# Fitting a nanobody to a gene transfer agent family protein

How does a nanobody hold a surface where hydrophobic side chains lie beside charged ones? The target is a gene transfer agent family protein from Alphaproteobacteria, possibly a single domain of it. Its site combines helices and an adjoining loop, with leucine, valine and phenylalanine among glutamates and arginines. A binder has to cover the nonpolar groups without burying a charge that has no partner.

Target sequence: MSKGNELCNPARGEVAITLQGRRHVLCPSFAALAAAEAEGKPILALVEEAAEGRTRLSDIAHLFHFCLVADGKERRLTPAELGEAILKSGLAEALAAYRRLLEAALCGDRKEADGG

Starting nanobody: QVQLQESGGGLVQAGGSLRLSCAASGTIFRIVLMGWYRQAPGKEREFVATINRNLNARYADSVKGRFTISRDNAKNTVYLQMNSLKPEDTAVYYCAVVEMGPGGIGSARVYWGQGTQVTVSS

Folding the sequences together gives this model.
């Protein structure tokens, strides 16, 4: 009852993150990724930079902005608001979630970890 | 190392069609994504289409309905069928391939083709 939370589905590539005490769900849907690329860097450029350890806070905030799953009652946070929230909440968790989002974007949705 | 061989570009009249191909060869571990990007003079390189191992495709809005990406996993080859071409499609088209090893995103390698020119005249 305490696991398998209602708002996060890892099999669909959804990632949970807590920002300033508030839980958010991120989903790398096609529409979200396409919108992120249209207003920023290509996803493959983000992948190259992540593999080289060159990820910037602004890249994290930008991707999160487009991948946030709305809960119906709150407006979508801007990249600037997300950047501030990430700094206050801790960059390490945000970077881990960012890397999981990129992996999901590259590999597609899976029910469980790919065994081979 | 992965090597990419692109082909299929050229000059075509508006309304015409072209098919691009890109074959990956060399020492290949696991290709998780193949796709096409394009760059027009004076512009940034932009997304056109990608296709993953499970054959799920994604397209830029500007090409949706006109372009079709496909992939032959046995040949490690990706194709872009471009129909109803417009002068705005004029660009150098780059094949992109993402190889990913067992270490997740930290083991990813992105390979780019040399580019092939597509020119659509009015």
């Amino acid at each position: 009852m305490s696991k398998g939370n209602e708002l996060c589905n890892p099999a669909r590539g959804e990632v949970a993150i807590t920002l300033q005490g508030r839980r958010h769900v991120l989903c790398p849907s096609f529409a979200a990724l396409a919108a992120a690329e249209a207003e920023g860097k290509p996803i493959l450029a983000l992948v190259e930079e992540a593999a080289e350890g060159r990820t910037r806070l602004s890249d994290i905030a930008h991707l999160f902005h487009f991948c946030l799953v709305a809960d119906g009652k709150e407006r979508r946070l801007t990249p600037a608001e997300l950047g501030e929230a990430i700094l206050k909440s801790g960059l390490a968790e945000a970077l881990a979630a960012y890397r999981r989002l990129l992996e999901a974007a590259l590999c597609g949705d899976r029910k469980e970890a790919d065994g081979g | 190392q992965v090597q990419l061989q692109e082909s299929g570009g050229g000059l075509v009249q508006a309304g015409g069609s072209l098919r691009l191909s890109c074959a990956a060869s060399g020492t290949i571990f696991r290709i998780v994504l193949m796709g096409w990007y394009r760059q027009a003079p004076g512009k940034e390189r932009e997304f056109v289409a990608t296709i993953n191992r499970n054959l799920n495709a994604r397209y830029a809005d500007s090409v949706k309905g006109r372009f079709t990406i496909s992939r032959d996993n046995a040949k490690n080859t990706v194709y872009l069928q471009m129909n109803s071409l417009k002068p705005e499609d004029t660009a150098v088209y780059y094949c992109a391939v993402v190889e990913m090893g067992p270490g997740g995103i930290g083991s990813a390698r992105v390979y780019w083709g040399q580019g092939t020119q597509v020119t659509v005249s009015s």

All structures and outcomes here come from computational prediction, and none is measured. Residues are numbered sequentially along each chain, not by an antibody scheme, and CDR1 to CDR3 are the nanobody's variable loops. Each variant is built on the best design so far and compared with it.

## Variant 1

Three binder residues change: arginine 30 to tyrosine, isoleucine 105 to arginine and alanine 108 to methionine. Ile105, in CDR3, nestles among the target's Val47, Arg99, Leu102 and Glu103, with a backbone hydrogen bond to Glu103. Arg30 only grazes target Asp114 and Gly116, and Ala108 brushes target Val47 and Ala51.

The combination is predicted to be severely damaging, and no reliable complex emerges. Putting a positive charge into a largely hydrophobic recess beside target Arg99 is a plausible cause, although the other substitutions may contribute.

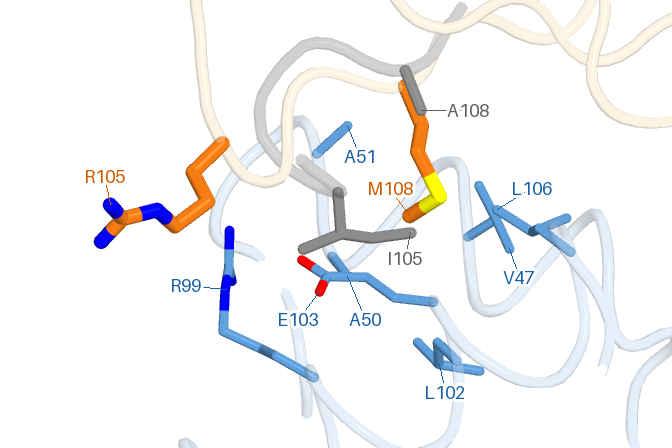
Isoleucine 105 to arginine and alanine 108 to methionine, laid onto the earlier design's pose near target Val47, Arg99 and Leu102, with old side chains gray, new ones orange and target residues blue. Only one of the repeated predictions is pictured each time, with dashes for its possible hydrogen bonds; the discussion ignores those that don't recur across predictions.

## Variant 2

The substitution is arginine 58 to tyrosine in CDR2, where the arginine rests against target Phe30.

This is predicted to be harmless, with no clear gain, and is not kept. Tyr58 lies against target Ala31 and Ala34 instead, while binder Val32 picks up target Leu106. One nonpolar contact seems to be traded for another of similar worth.

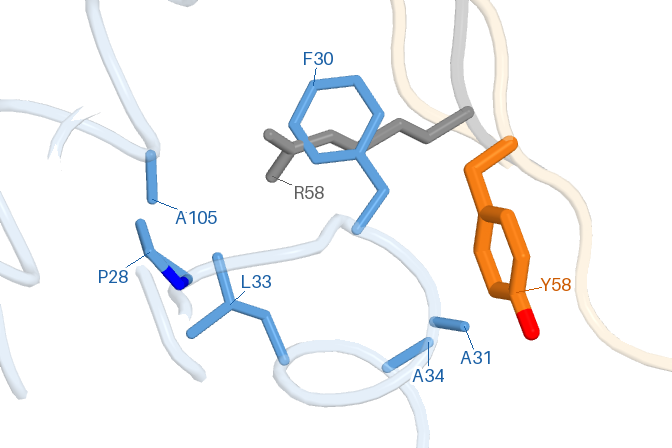
Arginine 58 to tyrosine, with target Phe30, Ala31 and Ala34.

## Variant 3

This variant combines asparagine 52 to arginine, arginine 53 to methionine and isoleucine 105 to leucine. Asn52 skims target Leu106, Cys107 and Gly108, Arg53 forms a salt bridge with target Asp114, and Ile105 occupies its recess.

It ranks lower, and its placement on the target is uncertain. The lost salt bridge, the longer side chain at 52 and the shifted branch at 105 are all possible causes that cannot be separated here.

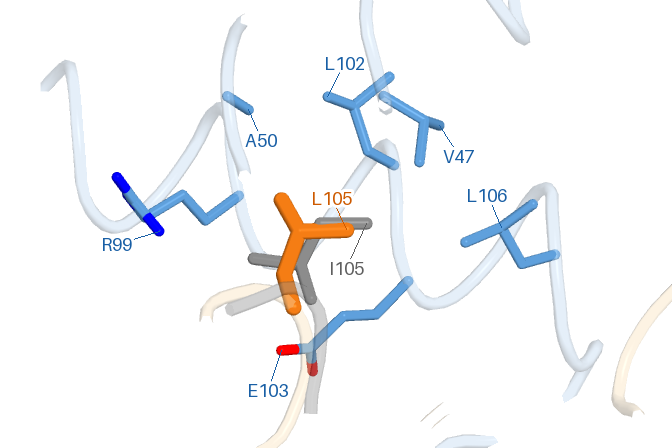
Isoleucine 105 to leucine, among target Val47, Arg99, Leu102 and Glu103.

## Variant 4

In CDR1, the change is leucine 33 to valine. The leucine makes only glancing contact with target Leu44 and Leu106.

The substitution is predicted to be tolerated, but it brings no advance and leucine stays. Val33 settles against target Leu106, while binder Val110 loses its contact with target Leu44. The gain and loss may cancel.

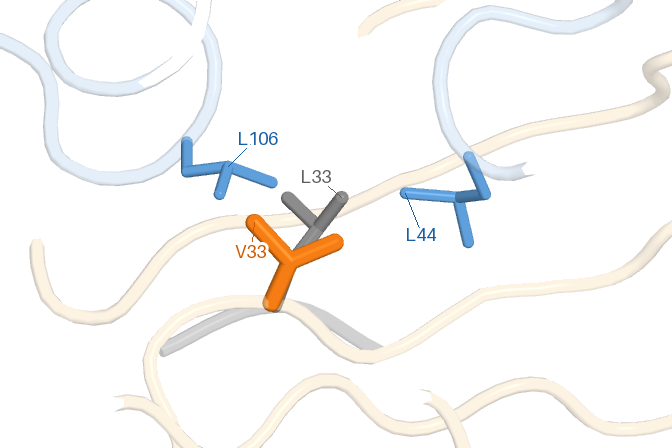
Leucine 33 to valine, beside target Leu44 and Leu106.

## Variant 5

Next comes valine 110 to tyrosine in CDR3. The valine sits against target Leu44, Val47 and Glu48.

The variant ranks far lower, and the prediction no longer settles on a binding arrangement. This substitution acts alone, so the loss belongs to it. Valine probably fits a shallow space against the helix that cannot take an aromatic ring.

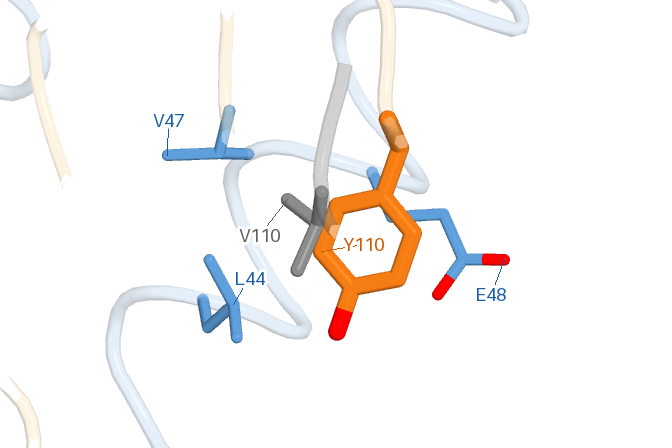
Valine 110 to tyrosine, facing target Leu44, Val47 and Glu48.

## Variant 6

Two substitutions come together, valine 32 to leucine and glycine 104 to arginine. Val32 lightly touches target Leu106 and Cys107, and Gly104 is just within reach of target Glu103.

The pair is predicted to be very harmful, leaving no dependable model of the complex. Arginine might seem a natural partner for the glutamate, but glycine allows backbone shapes that other residues resist, and the turn before binder Ile105 may need one. Crowding at 32 is also possible.

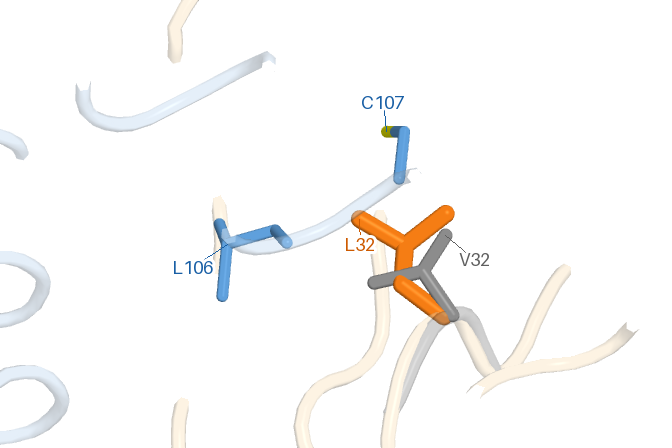
Valine 32 to leucine, laid onto the earlier design's pose near target Leu106 and Cys107.

## Variant 7

Here the changes are alanine 96 to serine and valine 110 to leucine. Ala96, at the base of CDR3, grazes target Leu44, and Val110 meets target Leu44, Val47 and Glu48.

The design ranks much lower and cannot be placed with confidence. Trouble with leucine as well as tyrosine would fit a size limit at 110, though the new hydroxyl at 96 could share the blame.

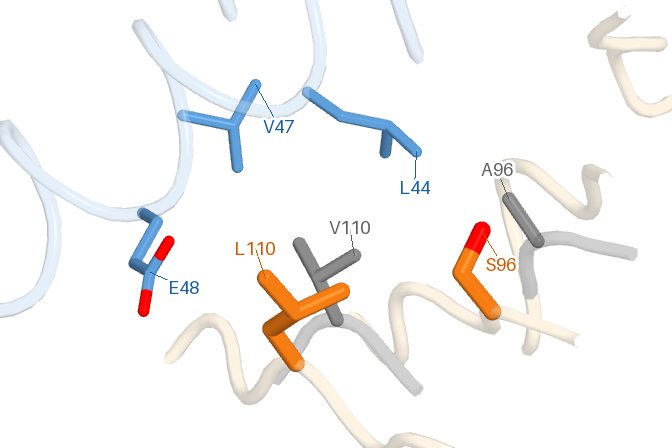
Valine 110 to leucine and alanine 96 to serine, near target Leu44, Val47 and Glu48.

## Variant 8

The substitutions are valine 32 to arginine, arginine 58 to valine and methionine 100 to alanine. Val32 brushes target Leu106 and Cys107, Arg58 leans on target Phe30, and Met100 covers target Leu106.

Together they are predicted to be highly damaging, with no trustworthy bound structure. Shortening two side chains while adding a charge near target Leu106 probably weakens the nonpolar interface, but no single cause is isolated.

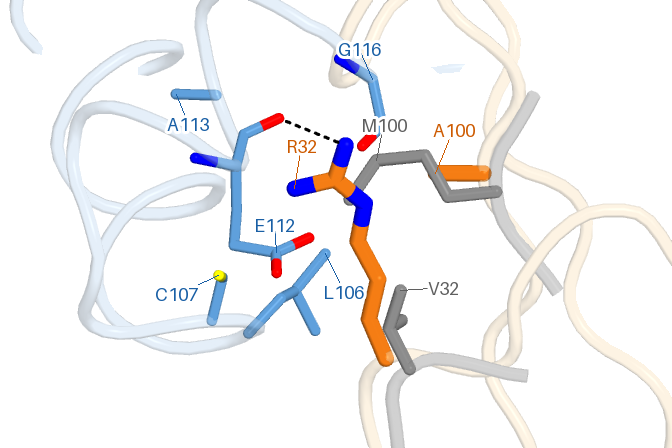
Valine 32 to arginine and methionine 100 to alanine, with target Leu106, Cys107 and Glu112.

## Variant 9

This variant pairs isoleucine 28 to serine with glycine 106 to serine. Ile28, in CDR1, has no lasting contact with the target. Gly106, in CDR3, passes close to target Ala51 and Arg99.

The pair is predicted to be advantageous and becomes the best design so far. Ser28 remains off the interface and Ser106 only grazes target Ala51, so the contacts do not explain the gain. Serine might steady CDR3 or replace a needlessly hydrophobic group in CDR1. Both substitutions carry forward.

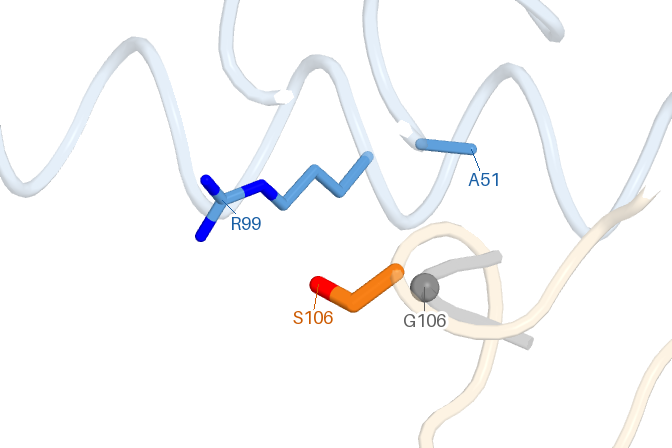
Glycine 106 to serine, near target Ala51 and Arg99.

## Variant 10

The single substitution is alanine 96 to arginine, at a position in marginal contact with target Leu44.

It ranks far lower, and the complex loses any well-defined arrangement. Although target Glu48 is nearby, a long, charged side chain probably crowds the area around target Leu44. A residue that makes little contact may still have little room.

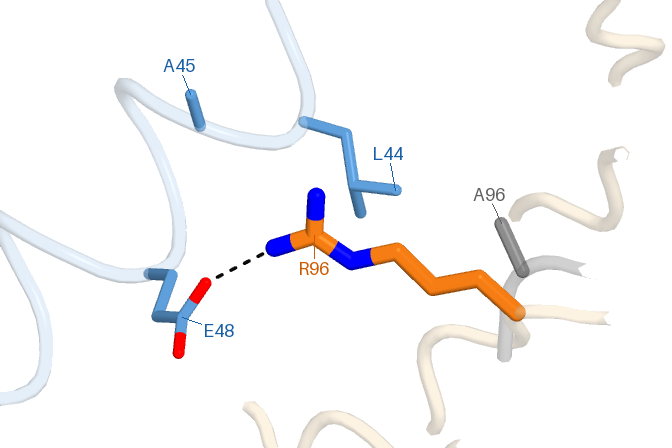
Alanine 96 to arginine, near target Leu44, Ala45 and Glu48.

## Variant 11

In CDR2, the change is asparagine 52 to threonine. In the best design so far, Asn52 lies against target Cys107 and hydrogen bonds to its backbone.

The ranking hardly moves, and asparagine is retained. Thr52 keeps the contact with the cysteine but not the hydrogen bond, which suggests that this bond is dispensable here.

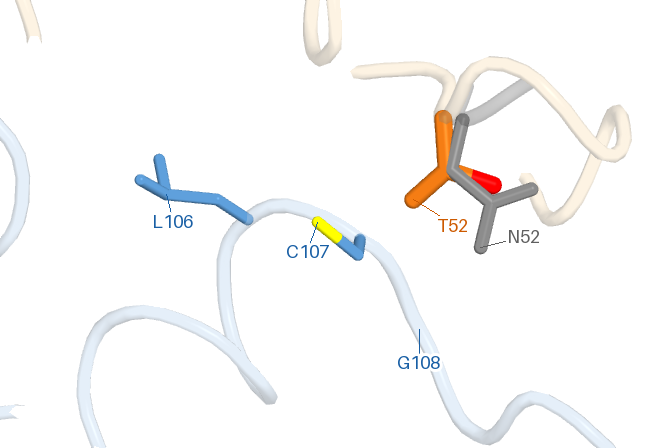
Asparagine 52 to threonine, beside target Leu106, Cys107 and Gly108.

## Variant 12

Three substitutions are made: arginine 30 to leucine, glycine 104 to arginine and valine 110 to tyrosine. Arg30 now has no steady partner on the target, Gly104 skims target Glu103, and Val110 rests on target Leu44 and Glu48.

The set is predicted to be strongly harmful and yields no credible complex. Tyr110 produced a similar loss alone and could account for this one, so little is learned about the other positions.

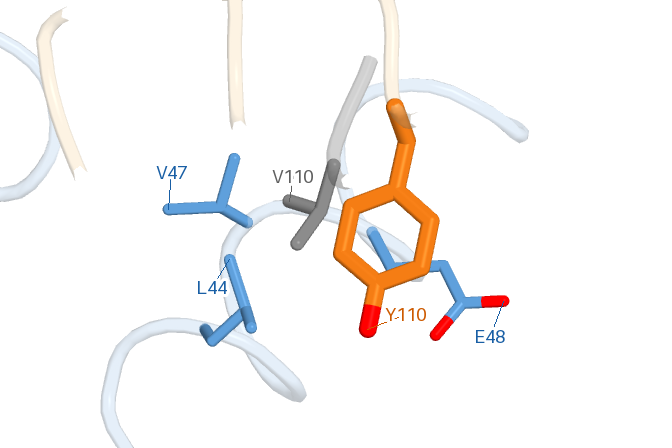
Valine 110 to tyrosine, with target Leu44, Val47 and Glu48.

## Variant 13

This variant takes serine 28 to isoleucine, arginine 58 to lysine and isoleucine 105 to leucine. Ser28 is away from the interface and Arg58 touches target Phe30. Ile105 contacts target Val47, Arg99, Leu102 and Glu103.

The result ranks lower. Ile28 finds no partner, Lys58 keeps target Phe30, and binder Met100 gains target Leu106. Leu105 preserves the backbone hydrogen bond to target Glu103 but exchanges target Val47 for Ala50. Both variants carrying Leu105 fall behind, hinting that isoleucine's shape fits better, though undoing Ser28 may also matter.

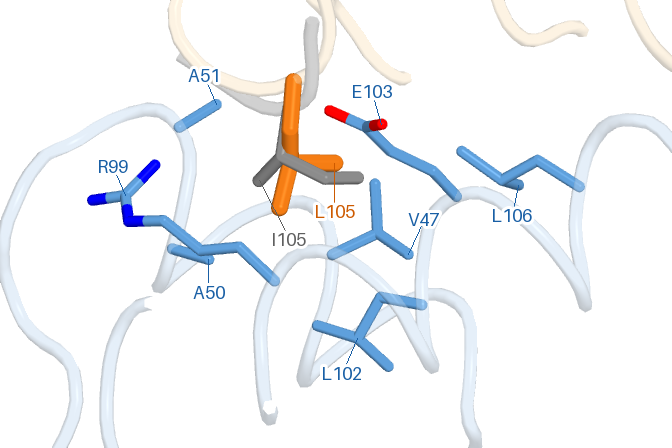
Isoleucine 105 to leucine, among target Val47, Ala50, Arg99, Leu102 and Glu103.

## Variant 14

The changes are arginine 30 to glutamine, tyrosine 59 to asparagine and serine 106 to aspartate. Arg30 makes no regular target contact, Tyr59 brushes target Phe30, and Ser106 brushes target Ala51.

They are predicted to be tolerated, without improvement, and none is kept. Gln30 and Asn59 stay clear of the target, while Asp106 forms a salt bridge with target Arg99. An exposed ion pair competes with water and may add little, or the other substitutions may offset it.

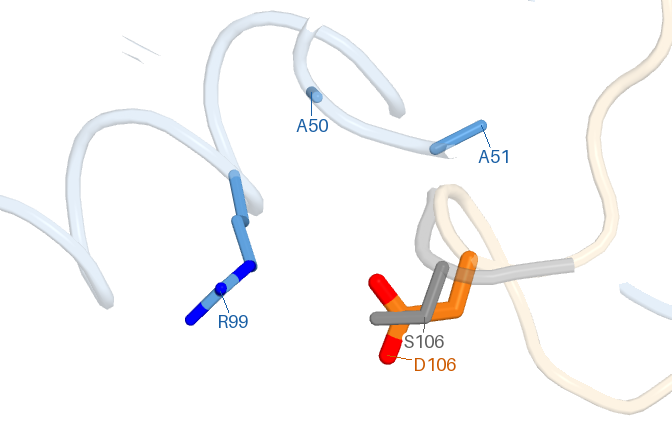
Serine 106 to aspartate, near target Ala50, Ala51 and Arg99.

## Variant 15

The substitution is leucine 33 to phenylalanine. In the best design so far, Leu33 rests against target Leu106.

Phenylalanine is predicted to be helpful and is carried forward. Its ring reaches both target Leu44 and Leu106, although binder Val98 gives up its contact with Leu44. The larger side chain probably fills a hydrophobic gap between the target helices that neither leucine nor valine fully spans.

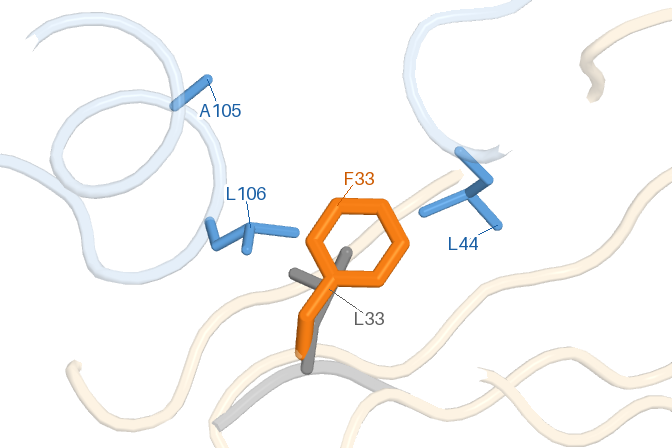
Leucine 33 to phenylalanine, with target Leu44, Ala105 and Leu106.

## Variant 16

Here arginine 58 to lysine is made alone. The arginine still lies against target Phe30.

The variant ranks level with the best design so far, which stays unchanged. Lys58 holds the same contact, so arginine's guanidinium group appears unnecessary. This also makes lysine a less likely cause of the decline in variant 13.

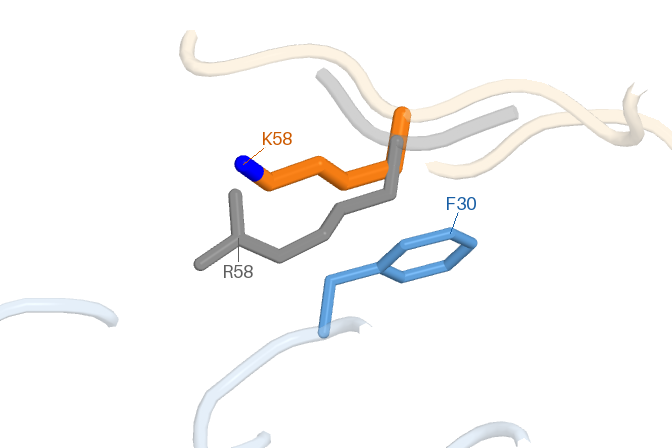
Arginine 58 to lysine, beside target Phe30.

## Variant 17

Three CDR2 positions change: asparagine 52 to threonine, arginine 53 to isoleucine and arginine 58 to tyrosine. Asn52 touches target Cys107 and hydrogen bonds to its backbone, Arg53 no longer has a steady target partner, and Arg58 meets target Phe30.

The combination ranks higher, and all three are kept. Thr52 lies along target Leu106, Cys107 and Gly108 and hydrogen bonds to the Cys107 backbone. Ile53 grazes that cysteine, and Tyr58 rests on target Phe30. Two unchanged binder residues also engage: Asn54 bonds to the backbone of target Cys107, and Asn56 touches target Gly108 and bonds to the backbone of target Asp109.

CDR2 seems to seat more closely against the target loop. Thr52 and Tyr58 were each neutral on earlier designs, so the gain could come from Ile53, from the combination, or from their new setting alongside Phe33.

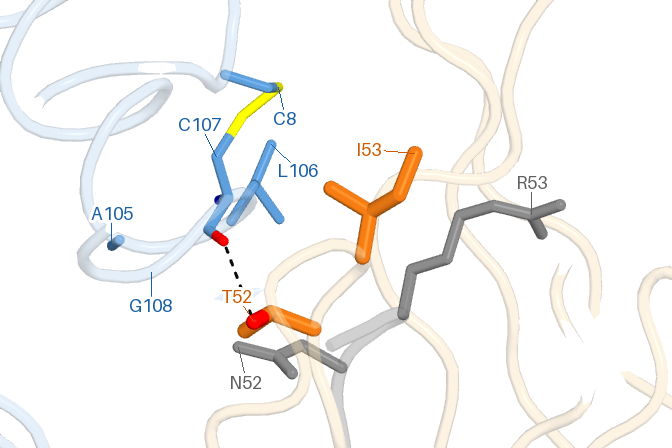
Asparagine 52 to threonine and arginine 53 to isoleucine, along target Leu106, Cys107 and Gly108.

## The resulting design

Variant 17 is the best overall. It ranks far above the starting nanobody and has a confidently predicted interface. It differs from the start by Ser28, Phe33, Thr52, Ile53, Tyr58 and Ser106.

Final nanobody: QVQLQESGGGLVQAGGSLRLSCAASGTSFRIVFMGWYRQAPGKEREFVATITINLNAYYADSVKGRFTISRDNAKNTVYLQMNSLKPEDTAVYYCAVVEMGPGGISSARVYWGQGTQVTVSS

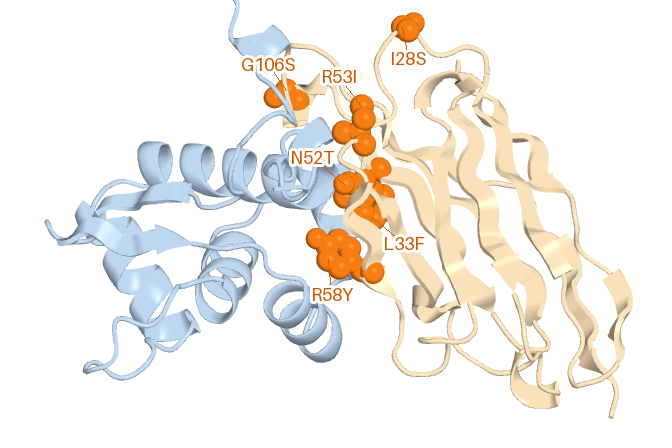
The whole final complex, with the target pale blue, the binder pale orange and the side chains that differ from the start as orange spheres.

## What this target wants

The predictions favor a close hydrophobic fit over target Leu44 and Leu106. Phenylalanine at binder position 33 spans both, supported by Tyr37 and Trp112 on the first leucine and Val98 on the second. Binder Ile105 fills the recess formed by target Val47, Ala50, Arg99, Leu102 and Glu103, and no variant replacing it does as well. Binder Phe47 and Tyr58 cover target Phe30, although long basic side chains also serve at 58.

Along the target's Cys107 to Asp109 stretch, the models favor compact polar side chains that can hydrogen bond to backbone, as binder Thr52, Asn54 and Asn56 do. Salt bridges seem less valuable, since the one from binder Arg53 fades and the one from Asp106 accompanies no gain.

The predictions argue most clearly against bulk near target Leu44 and Glu48, where binder position 110 is best left as valine and 96 as alanine. With less certainty, because these substitutions appear only in combinations, they also favor keeping the binder's Val32, Met100 and Gly104 and avoiding arginine at 32, 52, 104 and 105.